Changing a minibinder against DsrC, step by step

The target was the sulfur relay protein DsrC from Chromatiaceae.

Target sequence: MINRNDEASMKRTALNNREDEYSGFLDTNGFLIDPVLWHAHLANRMAWRLGVGDLAVAHWRVIERLRTGWLAEGNLPLQRHICRELALGSGCVDKLFGGLVEAWKVAGLPDPGEEARVYMENMEPDDTITG

Starting binder sequence: MDEETREKRRRIFEEMLKAMDRFIEKHGLTLEEFELGLQDPTEGFSPEEVEEEKRAKARLFWQFLKRFGMDLTLEEAIWLHEQIKEYLREKLRR

Predicted structure:
């Protein structure tokens, strides 16, 4: 017997079922295997899976910036540049996603490789390491 | 639509099916998983958001086609995306 009065519970159940449907889309490091499989609802599911929560306008602006830079040019961005270009304030990727790796996964970008993953994991909000 | 355009559309659709077969074999996907990945679900979207989502997905599909050697215009890729989604829905009949 389905409980029709538990709409919030039903919504969570549907999302969990969809997680099983998308498991084959991710590699062993949790990155999307190919950008063609990405869509906005997958981004929402990834955000939930990663603890980011709901994606607001600012999140989507970062997502689009990441996708444009990587898919068109193969650029591995600096958080400082993203946040400056979008006028989102220092450390915006950390604040919005918890880190660049999380933002990368939500944006549906493929595994950039071990060196790039380590670089992104250690990236500071104000990337001034060399100066 | 003239006969030359109709023949090109048939040819690119057949090439897409071959690209699809190579892609799902390469990644160990099922046909159902590939179909799910090609969807552009729009539940809860405004009409403007629907159009934005369709265009965004069409560009991803267009770049995918390029990686498989299909040099199409964006308009051709949009048409092909809709055709392959309909083909897969019919083939998977749920």
């Amino acid at each position: 017997m389905i409980n029709r009065n538990d709409e919030a519970s039903m919504k969570r159940t549907a999302l969990n079922n969809r997680e099983d449907e998308y498991s084959g889309f991710l590699d062993t490091n949790g990155f999307l295997i190919d950008p063609v499989l990405w869509h906005a609802h997958l981004a929402n599911r990834m955000a939930w899976r990663l603890g980011v929560g709901d994606l607001a306008v600012a999140h989507w602006r970062v997502i689009e910036r990441l996708r444009t830079g990587w898919l068109a040019e193969g650029n591995l961005p600096l958080q400082r540049h993203i946040c400056r270009e979008l006028a989102l304030g220092s450390g915006c990727v950390d604040k919005l996603f918890g880190g660049l790796v999380e933002a990368w996964k939500v944006a549906g970008l493929p595994d950039p490789g071990e060196e790039a993953r380590v670089y992104m994991e250690n990236m500071e909000p104000d990337d001034t390491i060399t100066g | 639509m003239d006969e030359e355009t109709r023949e090109k559309r048939r040819r690119i659709f057949e090439e897409m099916l071959k690209a699809m077969d190579r892609f799902i074999e390469k990644h160990g996907l099922t046909l159902e998983e590939f179909e799910l990945g090609l969807q552009d679900p729009t539940e809860g979207f405004s009409p403007e958001e629907v159009e934005e989502e369709k265009r965004a997905k069409a560009r991803l599909f267009w770049q995918f086609l390029k990686r498989f050697g299909m040099d199409l215009t964006l308009e051709e890729a949009i048409w092909l995306h809709e055709q392959i989604k309909e083909y897969l829905r019919e083939k998977l009949r749920r």

All structures and outcomes here were computed rather than measured, and real binding may differ.

The Glu33Asp + Gln63Arg variant of the binder lost much of its predicted affinity. In the starting design, Glu33 lay against target Phe25, while Gln63 had no lasting contact. The variant could not be placed reliably on the target, and neither change could be blamed alone.

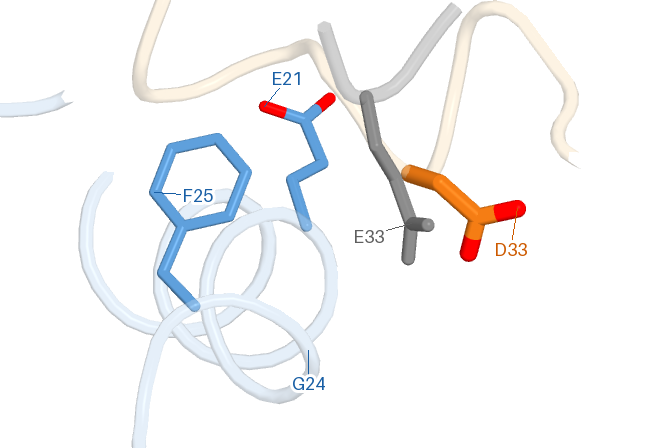
Glu33Asp overlaid on the earlier pose near target Glu21, Gly24 and Phe25, with the old side chain gray, the new one orange and target residues blue. Dashes in these pictures mark polar contacts in a single prediction; the discussion ignores those that don't recur across predictions.

Lys57His + Gln83Glu was predicted to make the binder bind far worse. Lys57 had rested on target Trp38 and hydrogen-bonded to the backbone of target Val36 and Trp38, whereas Gln83 had no steady partner. No dependable complex emerged, perhaps because histidine lacked lysine's reach and reliable positive charge.

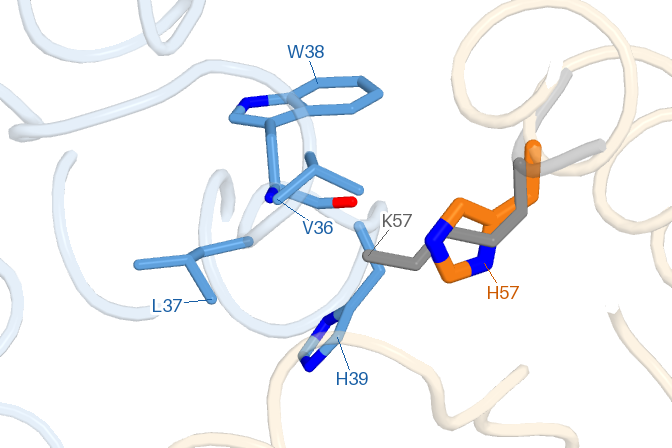
Lys57His overlaid on the earlier pose near target Val36 and Trp38.

Leu36His + Phe64His was likely a major setback. Leu36 had packed against target Glu21, Tyr22 and Phe25, and Phe64 against target Val36. Making both hydrophobic side chains more polar may have weakened that packing, although the variant's placement was too uncertain to tell.

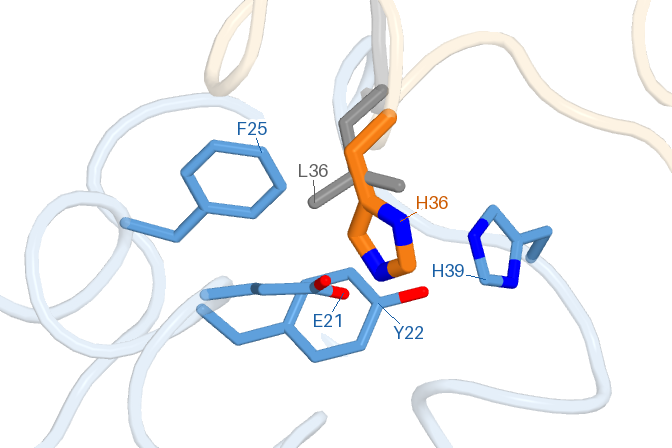
Leu36His overlaid on the earlier pose near target Glu21, Tyr22 and Phe25.

The Arg59Asp variant lost predicted affinity. The change reversed a charge in a binder loop, but neither side chain touched the target consistently, so the contacts left the loss unexplained.

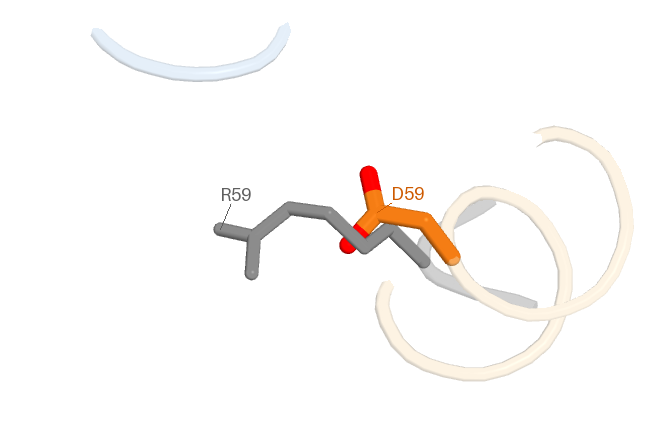
Arg59Asp, with no target residue near enough to draw.

Leu36Tyr was expected to make the binder bind better. In helix 2, the tyrosine kept leucine's contacts with target Glu21 and Phe25, exchanged target Tyr22 for His39, and added a backbone hydrogen bond with His39 and a hydrogen bond to target Arg45. A ring tipped with a hydroxyl plausibly suited this partly aromatic, partly polar patch. Although binder Glu53 and Leu60 lost their respective contacts with target Ala40 and Trp38, the variant became the parent sequence for the next step.

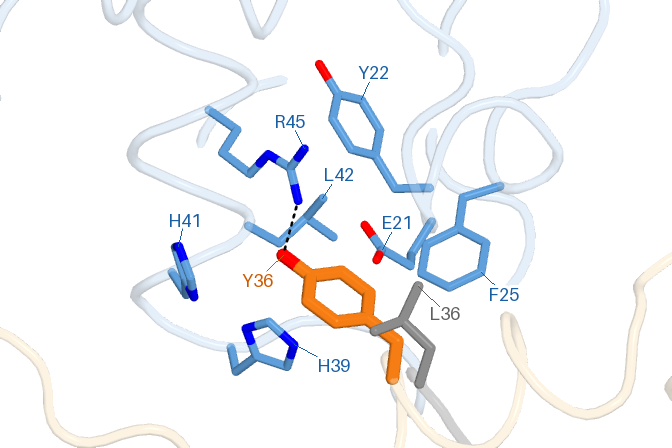
Leu36Tyr among target Glu21, Phe25, His39 and Arg45.

Pro41Asp + Glu53Ile was likely an improvement. In the binder's loop, Asp41 retained proline's packing against target His39 and His41 and added a hydrogen bond to target Tyr22. In helix 3, Ile53 gave target Ala40 a nonpolar partner where glutamate had no longer made steady contact. The binder also shifted, its Gln39 forming a backbone hydrogen bond with target His39. Credit could not be divided, and both changes joined the parent sequence.

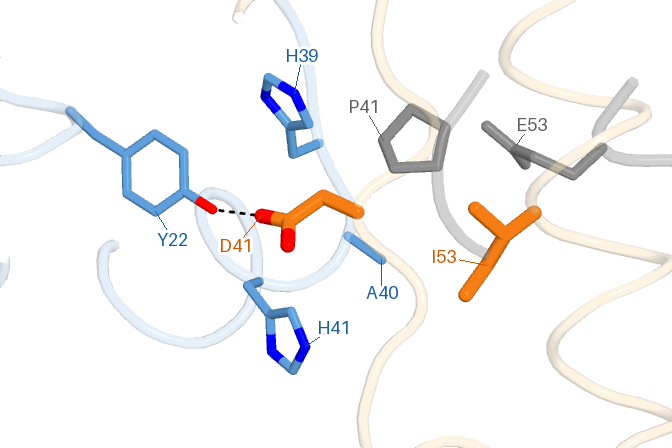
Pro41Asp + Glu53Ile beside target Tyr22, His39, Ala40 and His41.

The Lys57His + Leu60Tyr variant suffered a large loss of modelled affinity. In the parent sequence, Lys57 bonded to the target backbone, and Leu60, in helix 4, lay against target Pro35 and once again Trp38. Altering both left no trustworthy arrangement to inspect.

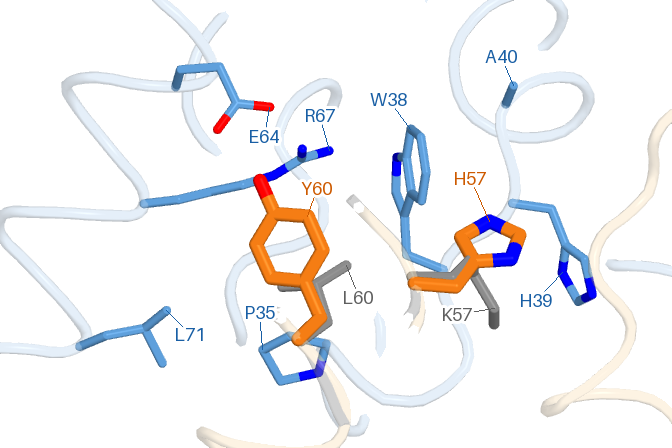
Lys57His + Leu60Tyr overlaid on the earlier pose near target Pro35 and Trp38.

Leu60Tyr alone was predicted to make binding much worse. Tyrosine kept target Trp38, gave up Pro35, and reached target Arg67 and Leu71, hydrogen-bonding to the arginine. The binder's own Arg67 meanwhile lost contact with target Trp70. The new interactions apparently did not repay what was disturbed.

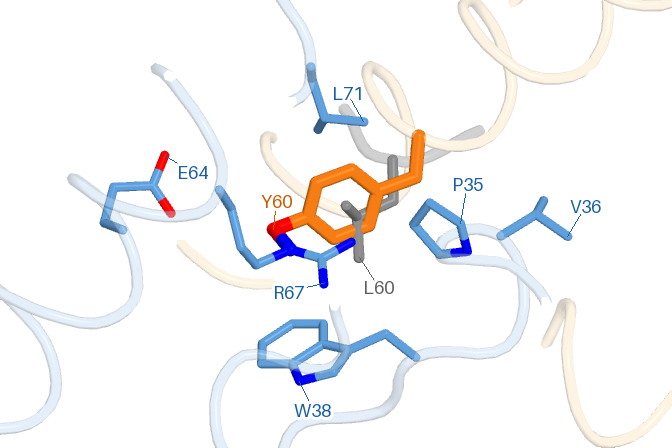
Leu60Tyr among target Pro35, Trp38, Arg67 and Leu71.

Lys57His + Arg59Asp was likely a severe setback. Arg59 had only grazed target Glu64, while Lys57 had supplied hydrogen bonds to the target backbone. As with earlier His57 variants, no reliable complex was found, though the second change again obscured the cause.

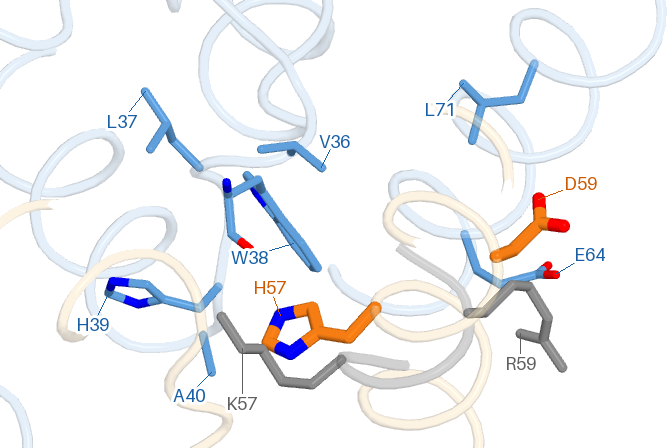
Lys57His + Arg59Asp near target Val36, Trp38 and Glu64.

The Arg59Asp variant, now made from the updated parent sequence, lost a great deal of predicted affinity. A faint contact with target Glu64 gave way to one with target Leu71. The binder moved, and its Gln39 and Asp41 lost interactions with target His39, suggesting that the damage was indirect.

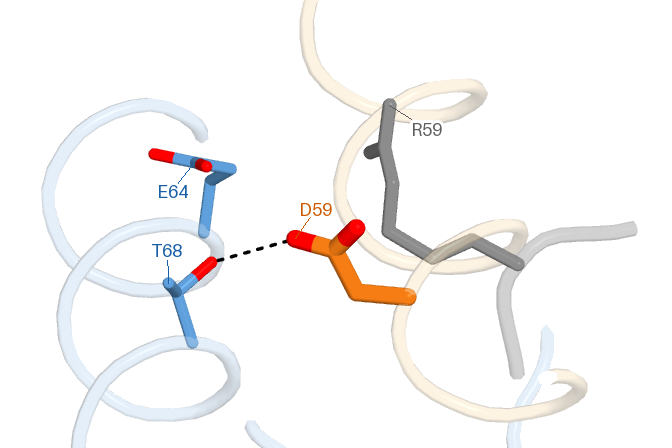
Arg59Asp near target Glu64 and Thr68.

Leu60Tyr + Met70Val was expected to make the binder bind far worse. Tyr60 kept target Pro35 and traded Trp38 for target Arg67, Trp70 and Leu71, while position 70 of the binder stayed out of steady contact. Binder Tyr36 and Gln39 lost backbone hydrogen bonds with target His39, and Lys57 lost its bond to target Val36, which may have outweighed the added packing.

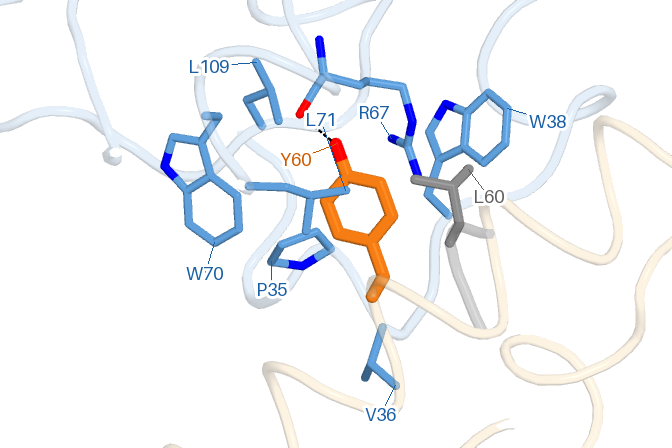
Leu60Tyr among target Pro35, Arg67, Trp70 and Leu71.

Leu60Pro was likely a setback. The binder settled differently, with position 60 leaving target Pro35 and Trp38 for target Arg67 and Leu71. Binder Gln39 also lost its hydrogen bond with target His39. Proline's short, rigid ring may have been a poor substitute for leucine here.

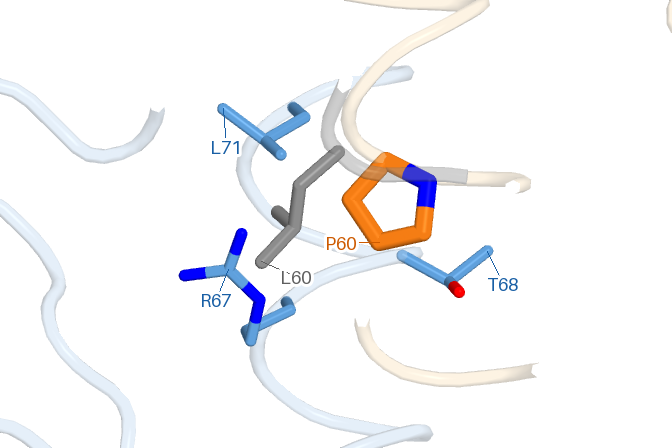
Leu60Pro near target Arg67, Thr68 and Leu71, with the old binder overlaid on the new pose.

The Glu33Asp + Leu60Tyr variant fell sharply in computed affinity. Glu33 had only brushed target Arg12 and Phe25, while Leu60 had packed against target Pro35 and Trp38. The new contacts were uncertain, but Leu60Tyr had been costly alone, so the shorter acid was not necessarily responsible.

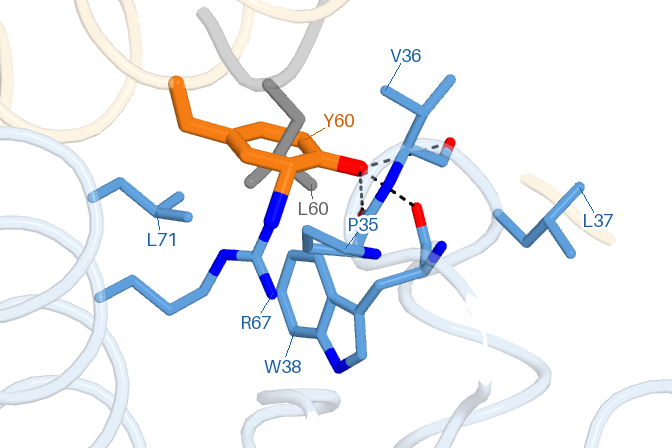
Leu60Tyr near target Pro35, Trp38, Arg67 and Leu71.

Arg59Tyr + Phe64Arg was predicted to weaken binding greatly. Arg59 had been marginal at target Glu64, but Phe64 had covered target Val36. Putting a charge against that nonpolar side chain was one possible cause, though the variant gave no credible placement to check.

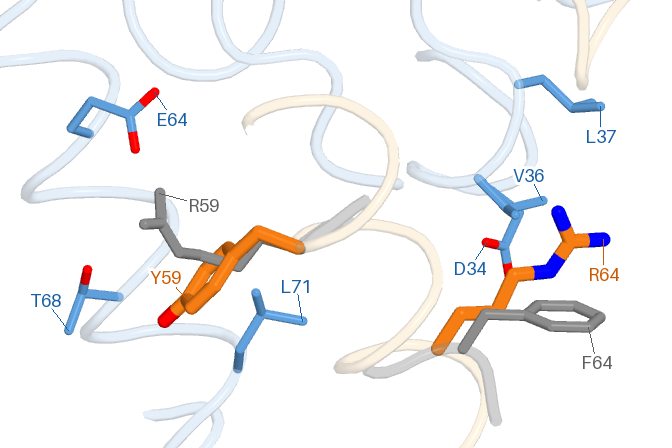
Arg59Tyr + Phe64Arg overlaid on the earlier pose near target Val36 and Glu64.

Leu38Val + Glu43Asn was likely a large setback. Leucine and valine alike only skimmed target Val36. Glu43, however, had made a backbone hydrogen bond with target His41, which Asn43 scarcely reached. The binder shifted, and its Tyr36 and Gln39 lost their bonds with target His39, hinting that this stretch was sensitive to small changes in shape.

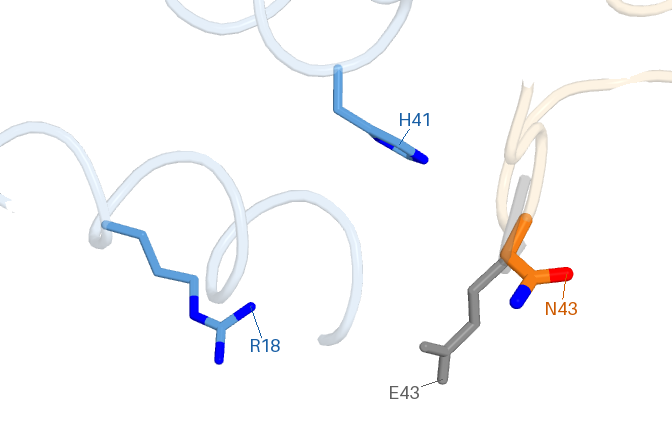
Glu43Asn near target Arg18 and His41.

The His27Tyr + Lys57Arg variant lost much of its expected affinity. His27, in helix 1, had leaned on target Ile33, and Lys57 on target Trp38. The variant found no convincing position despite keeping the positive charge at 57; either bulkier side chain might have fitted poorly.

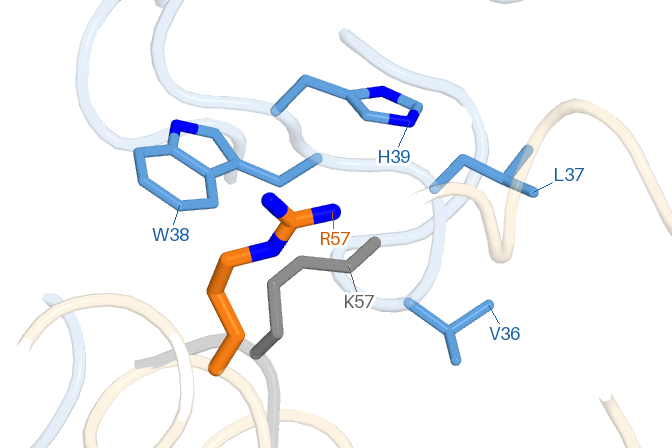
Lys57Arg overlaid on the earlier pose near target Val36 and Trp38.

Asp40Leu made modelled binding far worse. Asp40 had made only glancing contact with target His39, too little to explain why the variant could not be placed with confidence. Aspartate often stabilizes turns, so it may have supported the binder's loop.

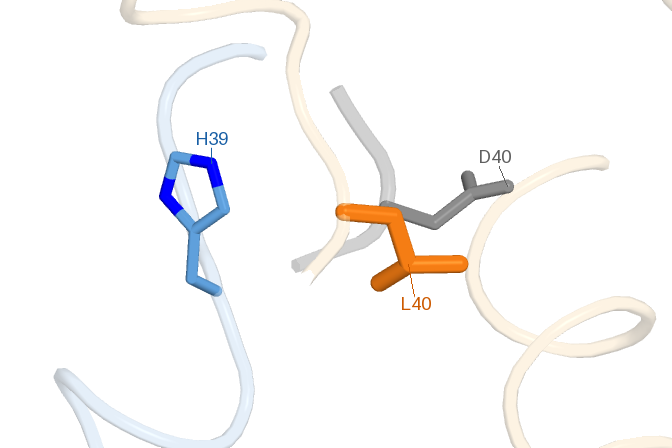
Asp40Leu overlaid on the earlier pose near target His39.

Arg59Asp + Leu60Tyr was likely an improvement. Tyr60 kept target Pro35, left Trp38, packed against target Arg67 and Leu71, and hydrogen-bonded to that arginine's backbone. Asp59 merely brushed target Leu71 instead of Glu64. As the binder shifted, its Gln39 and Glu43 lost backbone hydrogen bonds, but Asp41 gained one with target His41 and Phe45 reached target Asn44. Each change alone had been very harmful in the same parent sequence, so together they perhaps allowed a fit that neither could reach separately. Both were kept.

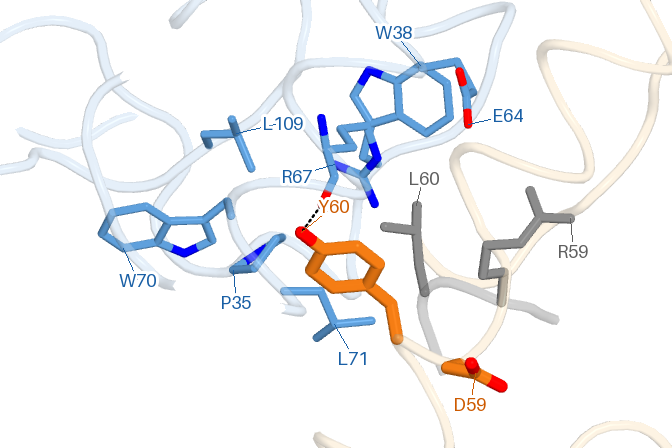
Arg59Asp + Leu60Tyr among target Pro35, Trp38, Arg67 and Leu71.

The best design thus carried Leu36Tyr + Pro41Asp + Glu53Ile + Arg59Asp + Leu60Tyr. It had a confidently modelled interface and was predicted to bind far better than the starting design.

Final binder sequence: MDEETREKRRRIFEEMLKAMDRFIEKHGLTLEEFEYGLQDDTEGFSPEEVEEIKRAKADYFWQFLKRFGMDLTLEEAIWLHEQIKEYLREKLRR

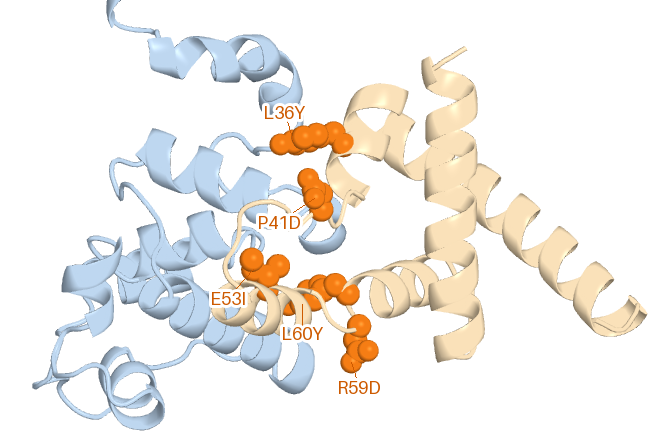
The final complex, with the target pale blue, the binder pale orange and changed side chains as orange spheres.

Overall, the predictions favored tyrosine at binder position 36, offering both packing and hydrogen bonding around target Phe25 and His39. They favored Asp41 with Ile53, a small polar residue beside target His41 and a hydrophobic one against target Ala40 and Trp60. Tyrosine at 60, spanning target Pro35, Arg67 and Leu71, was preferred only alongside Asp59.

The favored design also retained binder Lys57 at target Trp38, aromatic Phe23, Phe45 and Phe64 against target Leu37, Ala40 and Val36 respectively, and a salt bridge from binder Arg67 to target Asp34, although none of these was changed in isolation. The predictions argued against proline at binder position 60, leucine at 40, and either half of Arg59Asp + Leu60Tyr alone. More tentatively, since the evidence came from paired changes, they discouraged replacing Lys57 or putting a polar side chain at 64.